A site where an exposed strand edge lies beside a helix poses a mixed chemical problem. Backbone groups need hydrogen-bond partners, nonpolar side chains offer surface to cover, and the charged and polar groups among them are costly to strip of water. The target here, a Rad60/SUMO-like domain-containing protein from Paramecium primaurelia, presented such a site to a 63-residue minibinder.

Target sequence: MFQSNLKTIIILPLNHNMMVELQSTTTVFELFESIKIHFKFEGSFKQWTCYSVSRQKWLNISEEIGNYQDEIFNVHIKSDLESQNEKIEDINIQIDIKDSGIIRKFQTIFKSNDVIQSVAQATLSYCQLSDQQDVAAVDLFIFGQPYNDKIKRFKSFSDLQIKNNTTIEARIRWIGG

Starting binder: SRLIIIDYDDDGNKYRIIHYWQRKWDYDLDRPYYHYRVINYKQDDDDPDKWHYLFTEYVDLYN

All structures and changes in binding were computed, and none was checked by measurement.

The binder's first strand paired with the target's backbone at M19 and E21, while its other strands covered the helix bearing target E30, E33, S34, I37 and H38. Each step edited the baseline, meaning the best design up to that point.

## Step 1: L3F+L61F

The L3F+L61F variant was predicted to associate with the target far less readily than the baseline, and was discarded. Binder L3, on the first strand, had nestled among target V20, L22, L31 and S34. Phenylalanine kept these neighbours and reached T26. On the fourth strand, binder F61 traded target I37 for K36, and nearby binder N63 lost its hold on target E33 and F45. The larger rings may have disturbed the fit, though neither was tested alone.

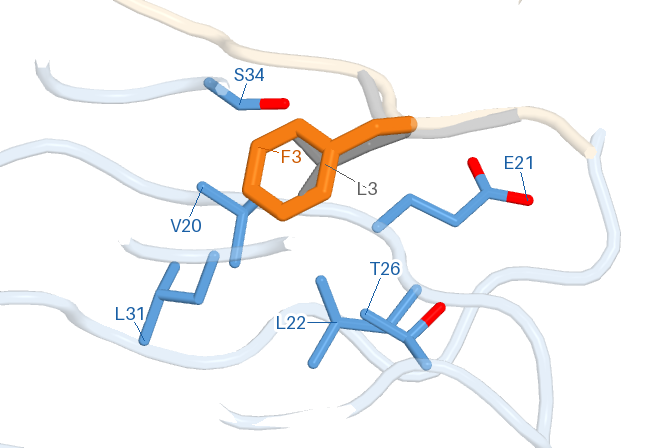
L3F beside target V20, L22, L31 and S34, with the old side chain gray, the new one orange and target residues blue. Each close-up shows one of several predicted models, with close polar atoms joined by dashes; a bond that most other predictions lack is treated as absent in the text.

## Step 2: I4V+L61Y

Following I4V+L61Y, the target was expected to be bound about as well as by the baseline, which stayed in place. Binder V4 preserved both packing and backbone pairing with target E21, a pairing that does not use the side chain. Binder Y61 exchanged target I37 for K36, and binder Y34 and Y36 lost some packing against the helix, at no evident net cost.

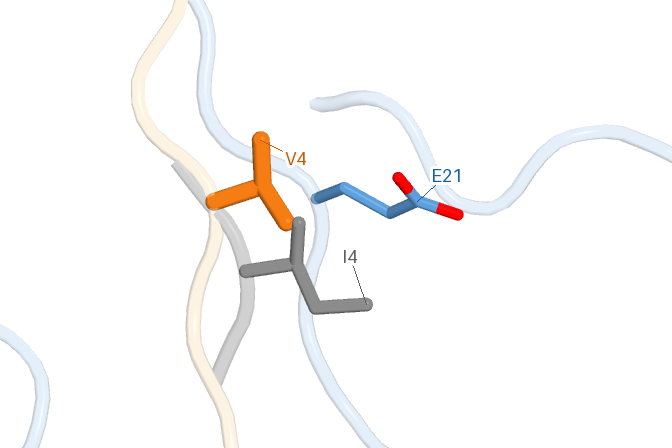
I4V next to target E21.

## Step 3: W21Y

The W21Y variant was a keeper, predicted to bind the target better. On the binder's second strand, tryptophan had simply rested against target E30. Tyrosine kept that contact and added a hydrogen bond to the same residue. A ring tipped with a hydroxyl plausibly suited glutamate, which offers both a nonpolar stem and hydrogen-bond acceptors.

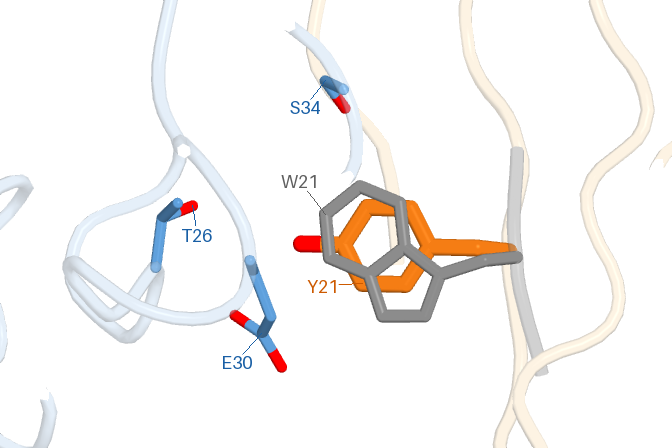
W21Y with target T26, E30 and S34.

## Step 4: D10S+Y36L

For D10S+Y36L, binding was expected to fall, so neither edit was kept. Binder position 10 lay in a loop with no lasting target contact. On the third strand, binder Y36 had hydrogen-bonded to target E33 and lain against E33 and I37, whereas leucine touched only I37. Binder Y21 also shifted from target E30 to S34. Weaker engagement of the glutamates was a likely cause.

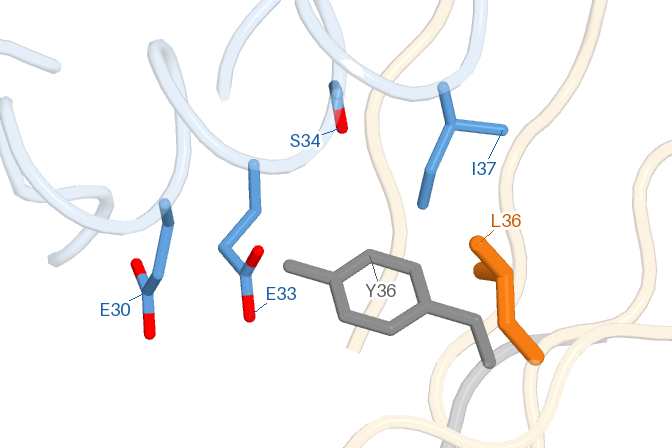
Y36L with target E30, E33, S34 and I37.

## Step 5: L3H+D10N

With L3H+D10N in the binder, the complex was predicted to be less stable, and the baseline stood. Binder H3 hydrogen-bonded to target S34 and touched L22 and E30, but gave up V20 and L31. Binder N10 remained clear of the target. A polar ring was probably a poor exchange for leucine among these greasy side chains.

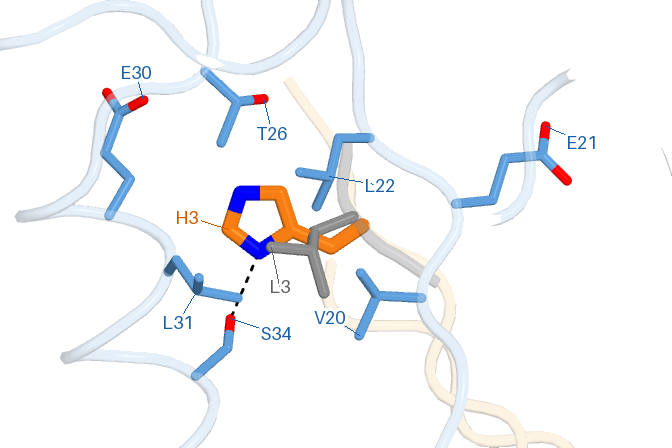
L3H among target V20, L22, E30, L31 and S34.

## Step 6: L3V+D10Q

Next came L3V+D10Q, modelled as about as tight a binder as the baseline and not carried forward. Binder V3 retained target L22 and S34 but fell short of V20 and L31, while binder Q10 found no steady partner. Histidine had lost those same contacts and fared worse, suggesting that compact nonpolar character mattered more here than reach.

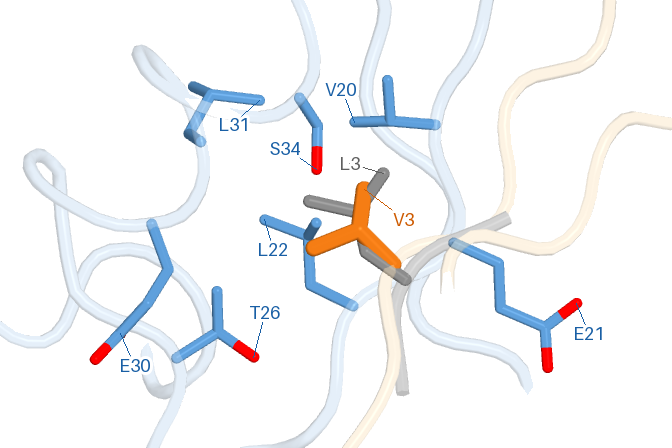
L3V among target V20, L22, L31 and S34.

## Step 7: L3E

The L3E variant was computed to associate far less readily than the baseline, and was rejected. Binder E3 touched target L22 and hydrogen-bonded to S34, leaving V20 and L31 behind. This single edit isolated position 3: the price of partly burying a carboxylate probably outweighed anything the hydrogen bond returned.

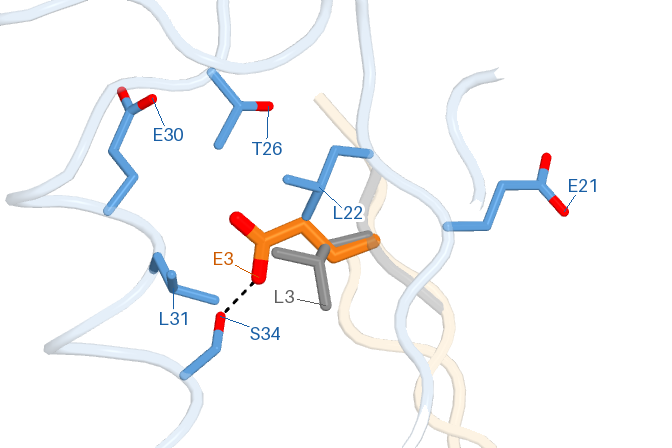
L3E near target L22, L31 and S34, with the old binder laid onto the new pose.

## Step 8: I5E+D7L

After I5E+D7L, the target was predicted to be bound far worse than by the baseline, which was retained. On the first strand, binder I5 had leaned on target M18 and H38, and binder D7 had hydrogen-bonded to target H16 and H38. The variant could not be placed reliably, so its contacts were unknown. Adding charge beside methionine, removing the histidines' polar partner, or both could have been responsible.

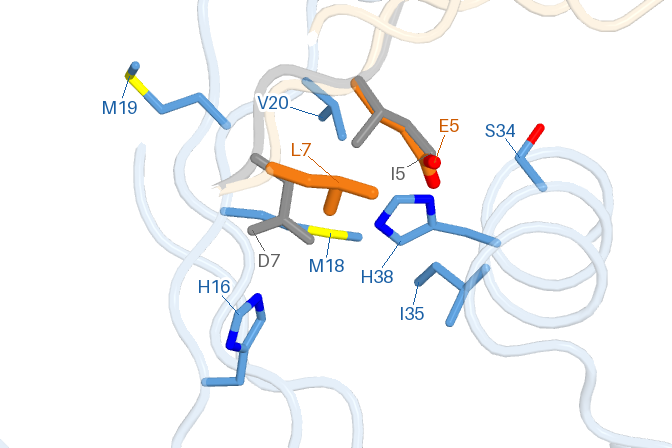
I5E+D7L near target H16, M18 and H38, with the variant laid onto the earlier design's pose.

## Step 9: R2S+I5W

The R2S+I5W variant was dropped, with far worse predicted binding. Binder S2 kept the backbone hydrogen bond to target Q23 but lost arginine's salt bridge to E21. Binder W5 left target H38 and spread across I9, M18, V20, L31, S34 and I35, hydrogen-bonding to S34. Wider contact was no guarantee of improvement: the indole may have been too bulky, or the lost charge pair too valuable.

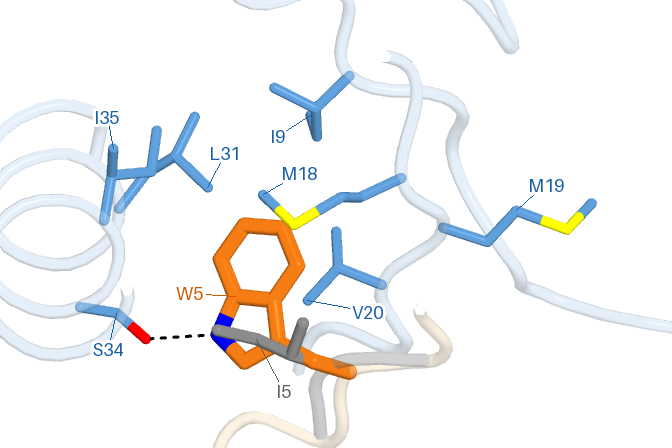
I5W among target I9, M18, V20, L31, S34 and I35.

## Step 10: D7H+V38Y

For D7H+V38Y, the model expected binding to fall steeply, and the baseline was unchanged. Histidine replaced the binder aspartate that had bridged target H16 and H38, while tyrosine replaced a third-strand valine that only grazed target I37. No trustworthy arrangement of the complex emerged. Both variants lacking binder D7 thus fared badly, which hinted at its importance, although each carried another edit.

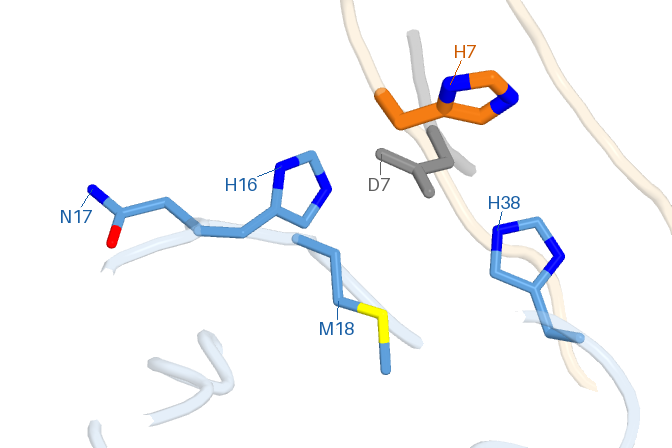
D7H with target H16, N17, M18 and H38.

## Step 11: I5N

Once the binder acquired I5N, the modelled complex was far less stable, and the edit was set aside. Binder N5 still touched target M18 but no longer H38. Binder L3 also slipped from target V20 and L31, and binder H19 lost its hydrogen bond to target S34. Isoleucine apparently supported a shared nonpolar cluster that an amide could not maintain.

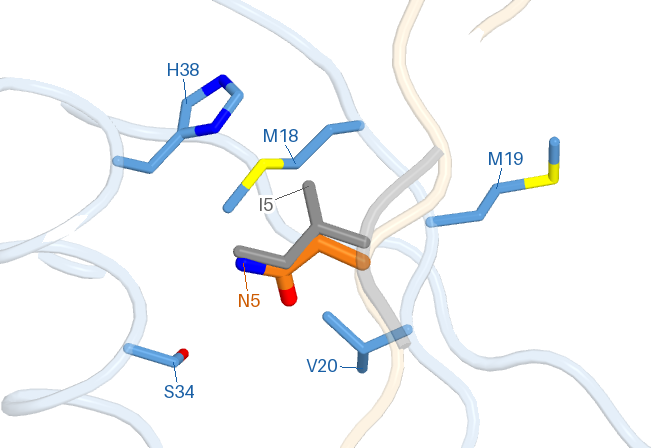
I5N with target M18, V20, S34 and H38.

## Step 12: V38A

The edit under evaluation was V38A, which gave a looser predicted binder than the baseline and was not kept. Binder V38 had merely brushed target I37, and alanine made no persistent contact. So small a change did not readily explain the result. Valine favors strand conformations more than alanine does, so it may have steadied the binder's own sheet.

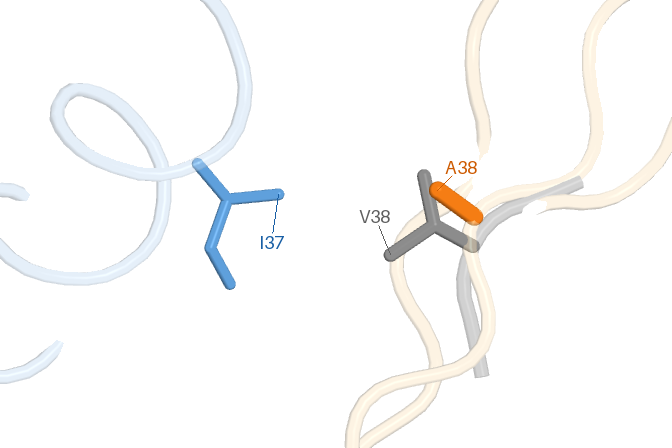
V38A beside target I37.

## Step 13: H19F+Y36H

The H19F+Y36H variant was predicted to associate more readily and became the baseline. On the second strand, binder F19 surrendered histidine's hydrogen bond to target S34 but still covered S34 and I37. Binder H36 preserved tyrosine's hydrogen bond to target E33 and its packing against E33 and I37. Elsewhere, binder L61 gained target K36 and binder L3 lost target V20. A less polar ring over I37 may have helped, but the credit belonged to the pair.

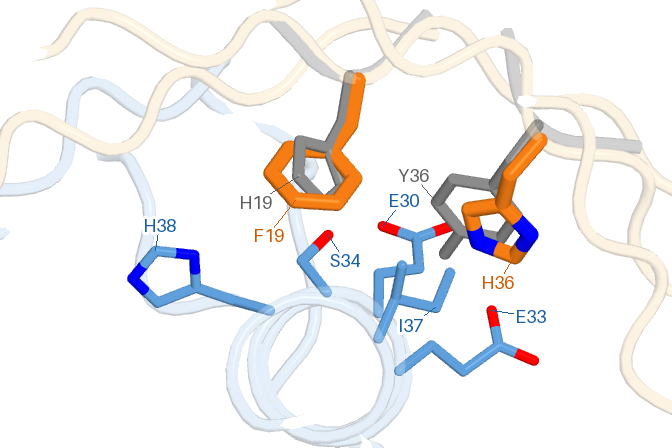
H19F+Y36H with target E33, S34, I37 and H38.

## Step 14: F19N

Following F19N, the target was expected to be bound far worse, so phenylalanine stayed. Binder N19 scarcely reached target S34 and lost I37 altogether. Binder Y21 also lost its hydrogen bond to target E30, and new contacts near the binder's N terminus did not compensate. A small amide probably could not cover this stretch of helix as either ring had.

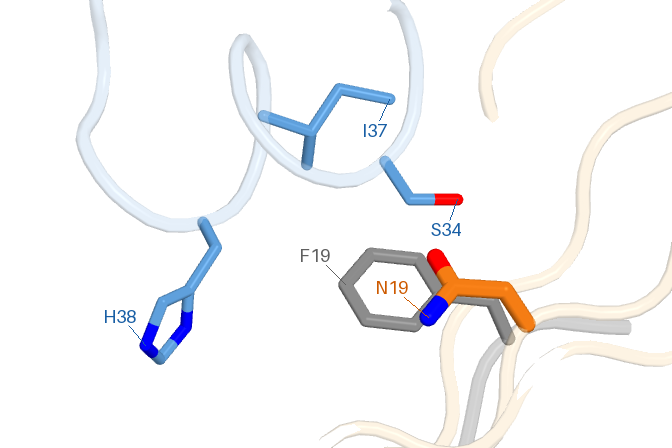
F19N with target S34, I37 and H38.

## Step 15: D10E+Y34T

The D10E+Y34T variant was kept, with better predicted binding. On the third strand, binder Y34 had lain against target F29 and E33. Threonine stayed on E33 and hydrogen-bonded to it, while binder R23 took up contact with target F29. Binder E10 made no steady contact. The small hydroxyl side chain offered the more visible explanation, though no variant separated the edits.

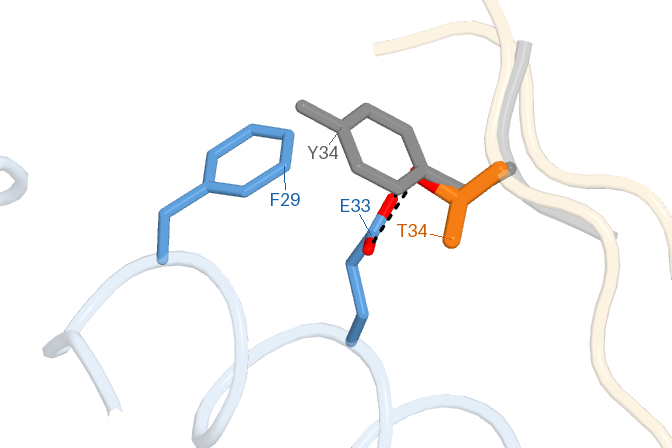
Y34T beside target F29 and E33.

## Step 16: I6L+R23P

For I6L+R23P, binding was expected to hold roughly level, and neither edit was adopted. Leucine at binder position 6 maintained packing and backbone pairing with target M19 and also reached the target's own L6. On the second strand, proline removed binder R23's contact with target F29 and its salt bridge to E33. Binder Y8 and I17 picked up target H16 and H38, respectively, so gains and losses may have cancelled.

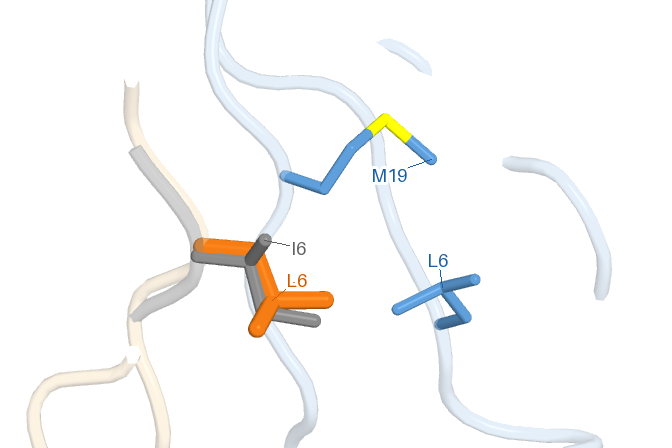
Binder edit I6L with target L6 and M19.

## Step 17: F19L+Y21L

With F19L+Y21L in place, the complex was predicted to be less stable, and the baseline remained. Binder L19 still met target S34 and I37, and binder L21 still met target E30, but without tyrosine's hydrogen bond. Losing that bond, or the broad face of either ring, could have accounted for the decline.

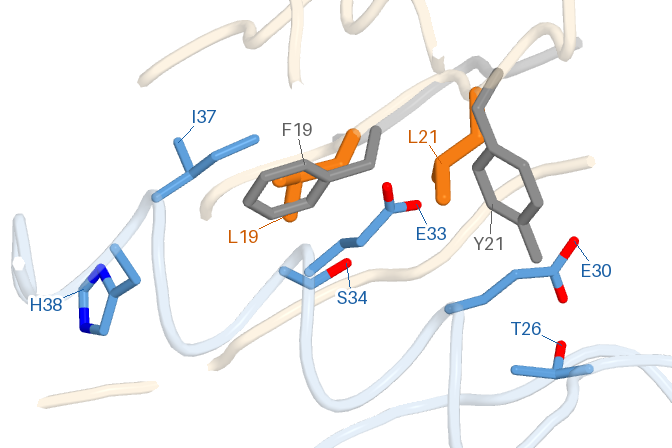
F19L+Y21L with target E30, S34 and I37.

## What the target wanted

The best design carried W21Y, H19F+Y36H and D10E+Y34T, and was predicted to bind far better than the start, with a confidently modelled interface.

Final binder: SRLIIIDYDEDGNKYRIIFYYQRKWDYDLDRPYTHHRVINYKQDDDDPDKWHYLFTEYVDLYN

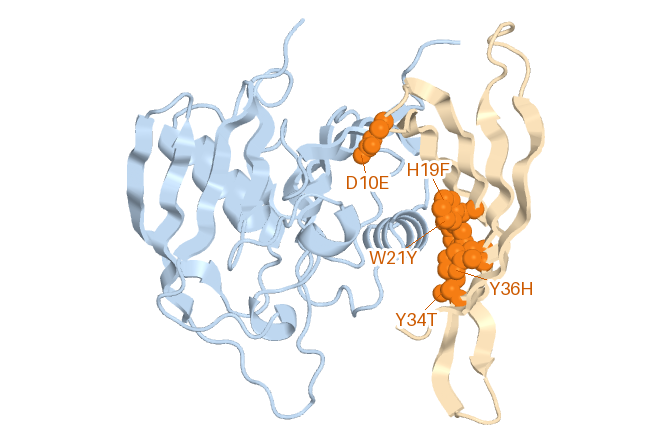
The whole final complex, with the target pale blue, the binder pale orange and side chains that differ from the start as orange spheres.

Along the target's strand edge, the predictions favored backbone pairing from binder positions 4 and 6 to target E21 and M19, where similar aliphatic side chains seemed tolerated. Binder positions 3 and 5 called for moderately sized nonpolar residues: leucine or valine at 3, and isoleucine at 5. Flanking them, binder R2 paired with target E21 and binder D7 with target H16 and H38. Both appeared worth preserving, though neither was edited alone.

Over the helix, the predictions favored phenylalanine at binder position 19 against target S34 and I37, and tyrosine at binder position 21 to hydrogen-bond with target E30. Target E33 was surrounded by polar binder residues R23, T34, H36 and N63, although H36 only packed against it in the final model. Binder V59 and L61 covered target I37, binder E57 paired with target K40, and valine was preferred to alanine at binder position 38.

The predictions argued against charged or polar groups at binder positions 3 and 5, and against a small polar side chain at 19. Less directly, paired edits warned against bulky rings at 3 and 5, and against leucine in place of the hydrogen-bonding side chains facing the target's glutamates.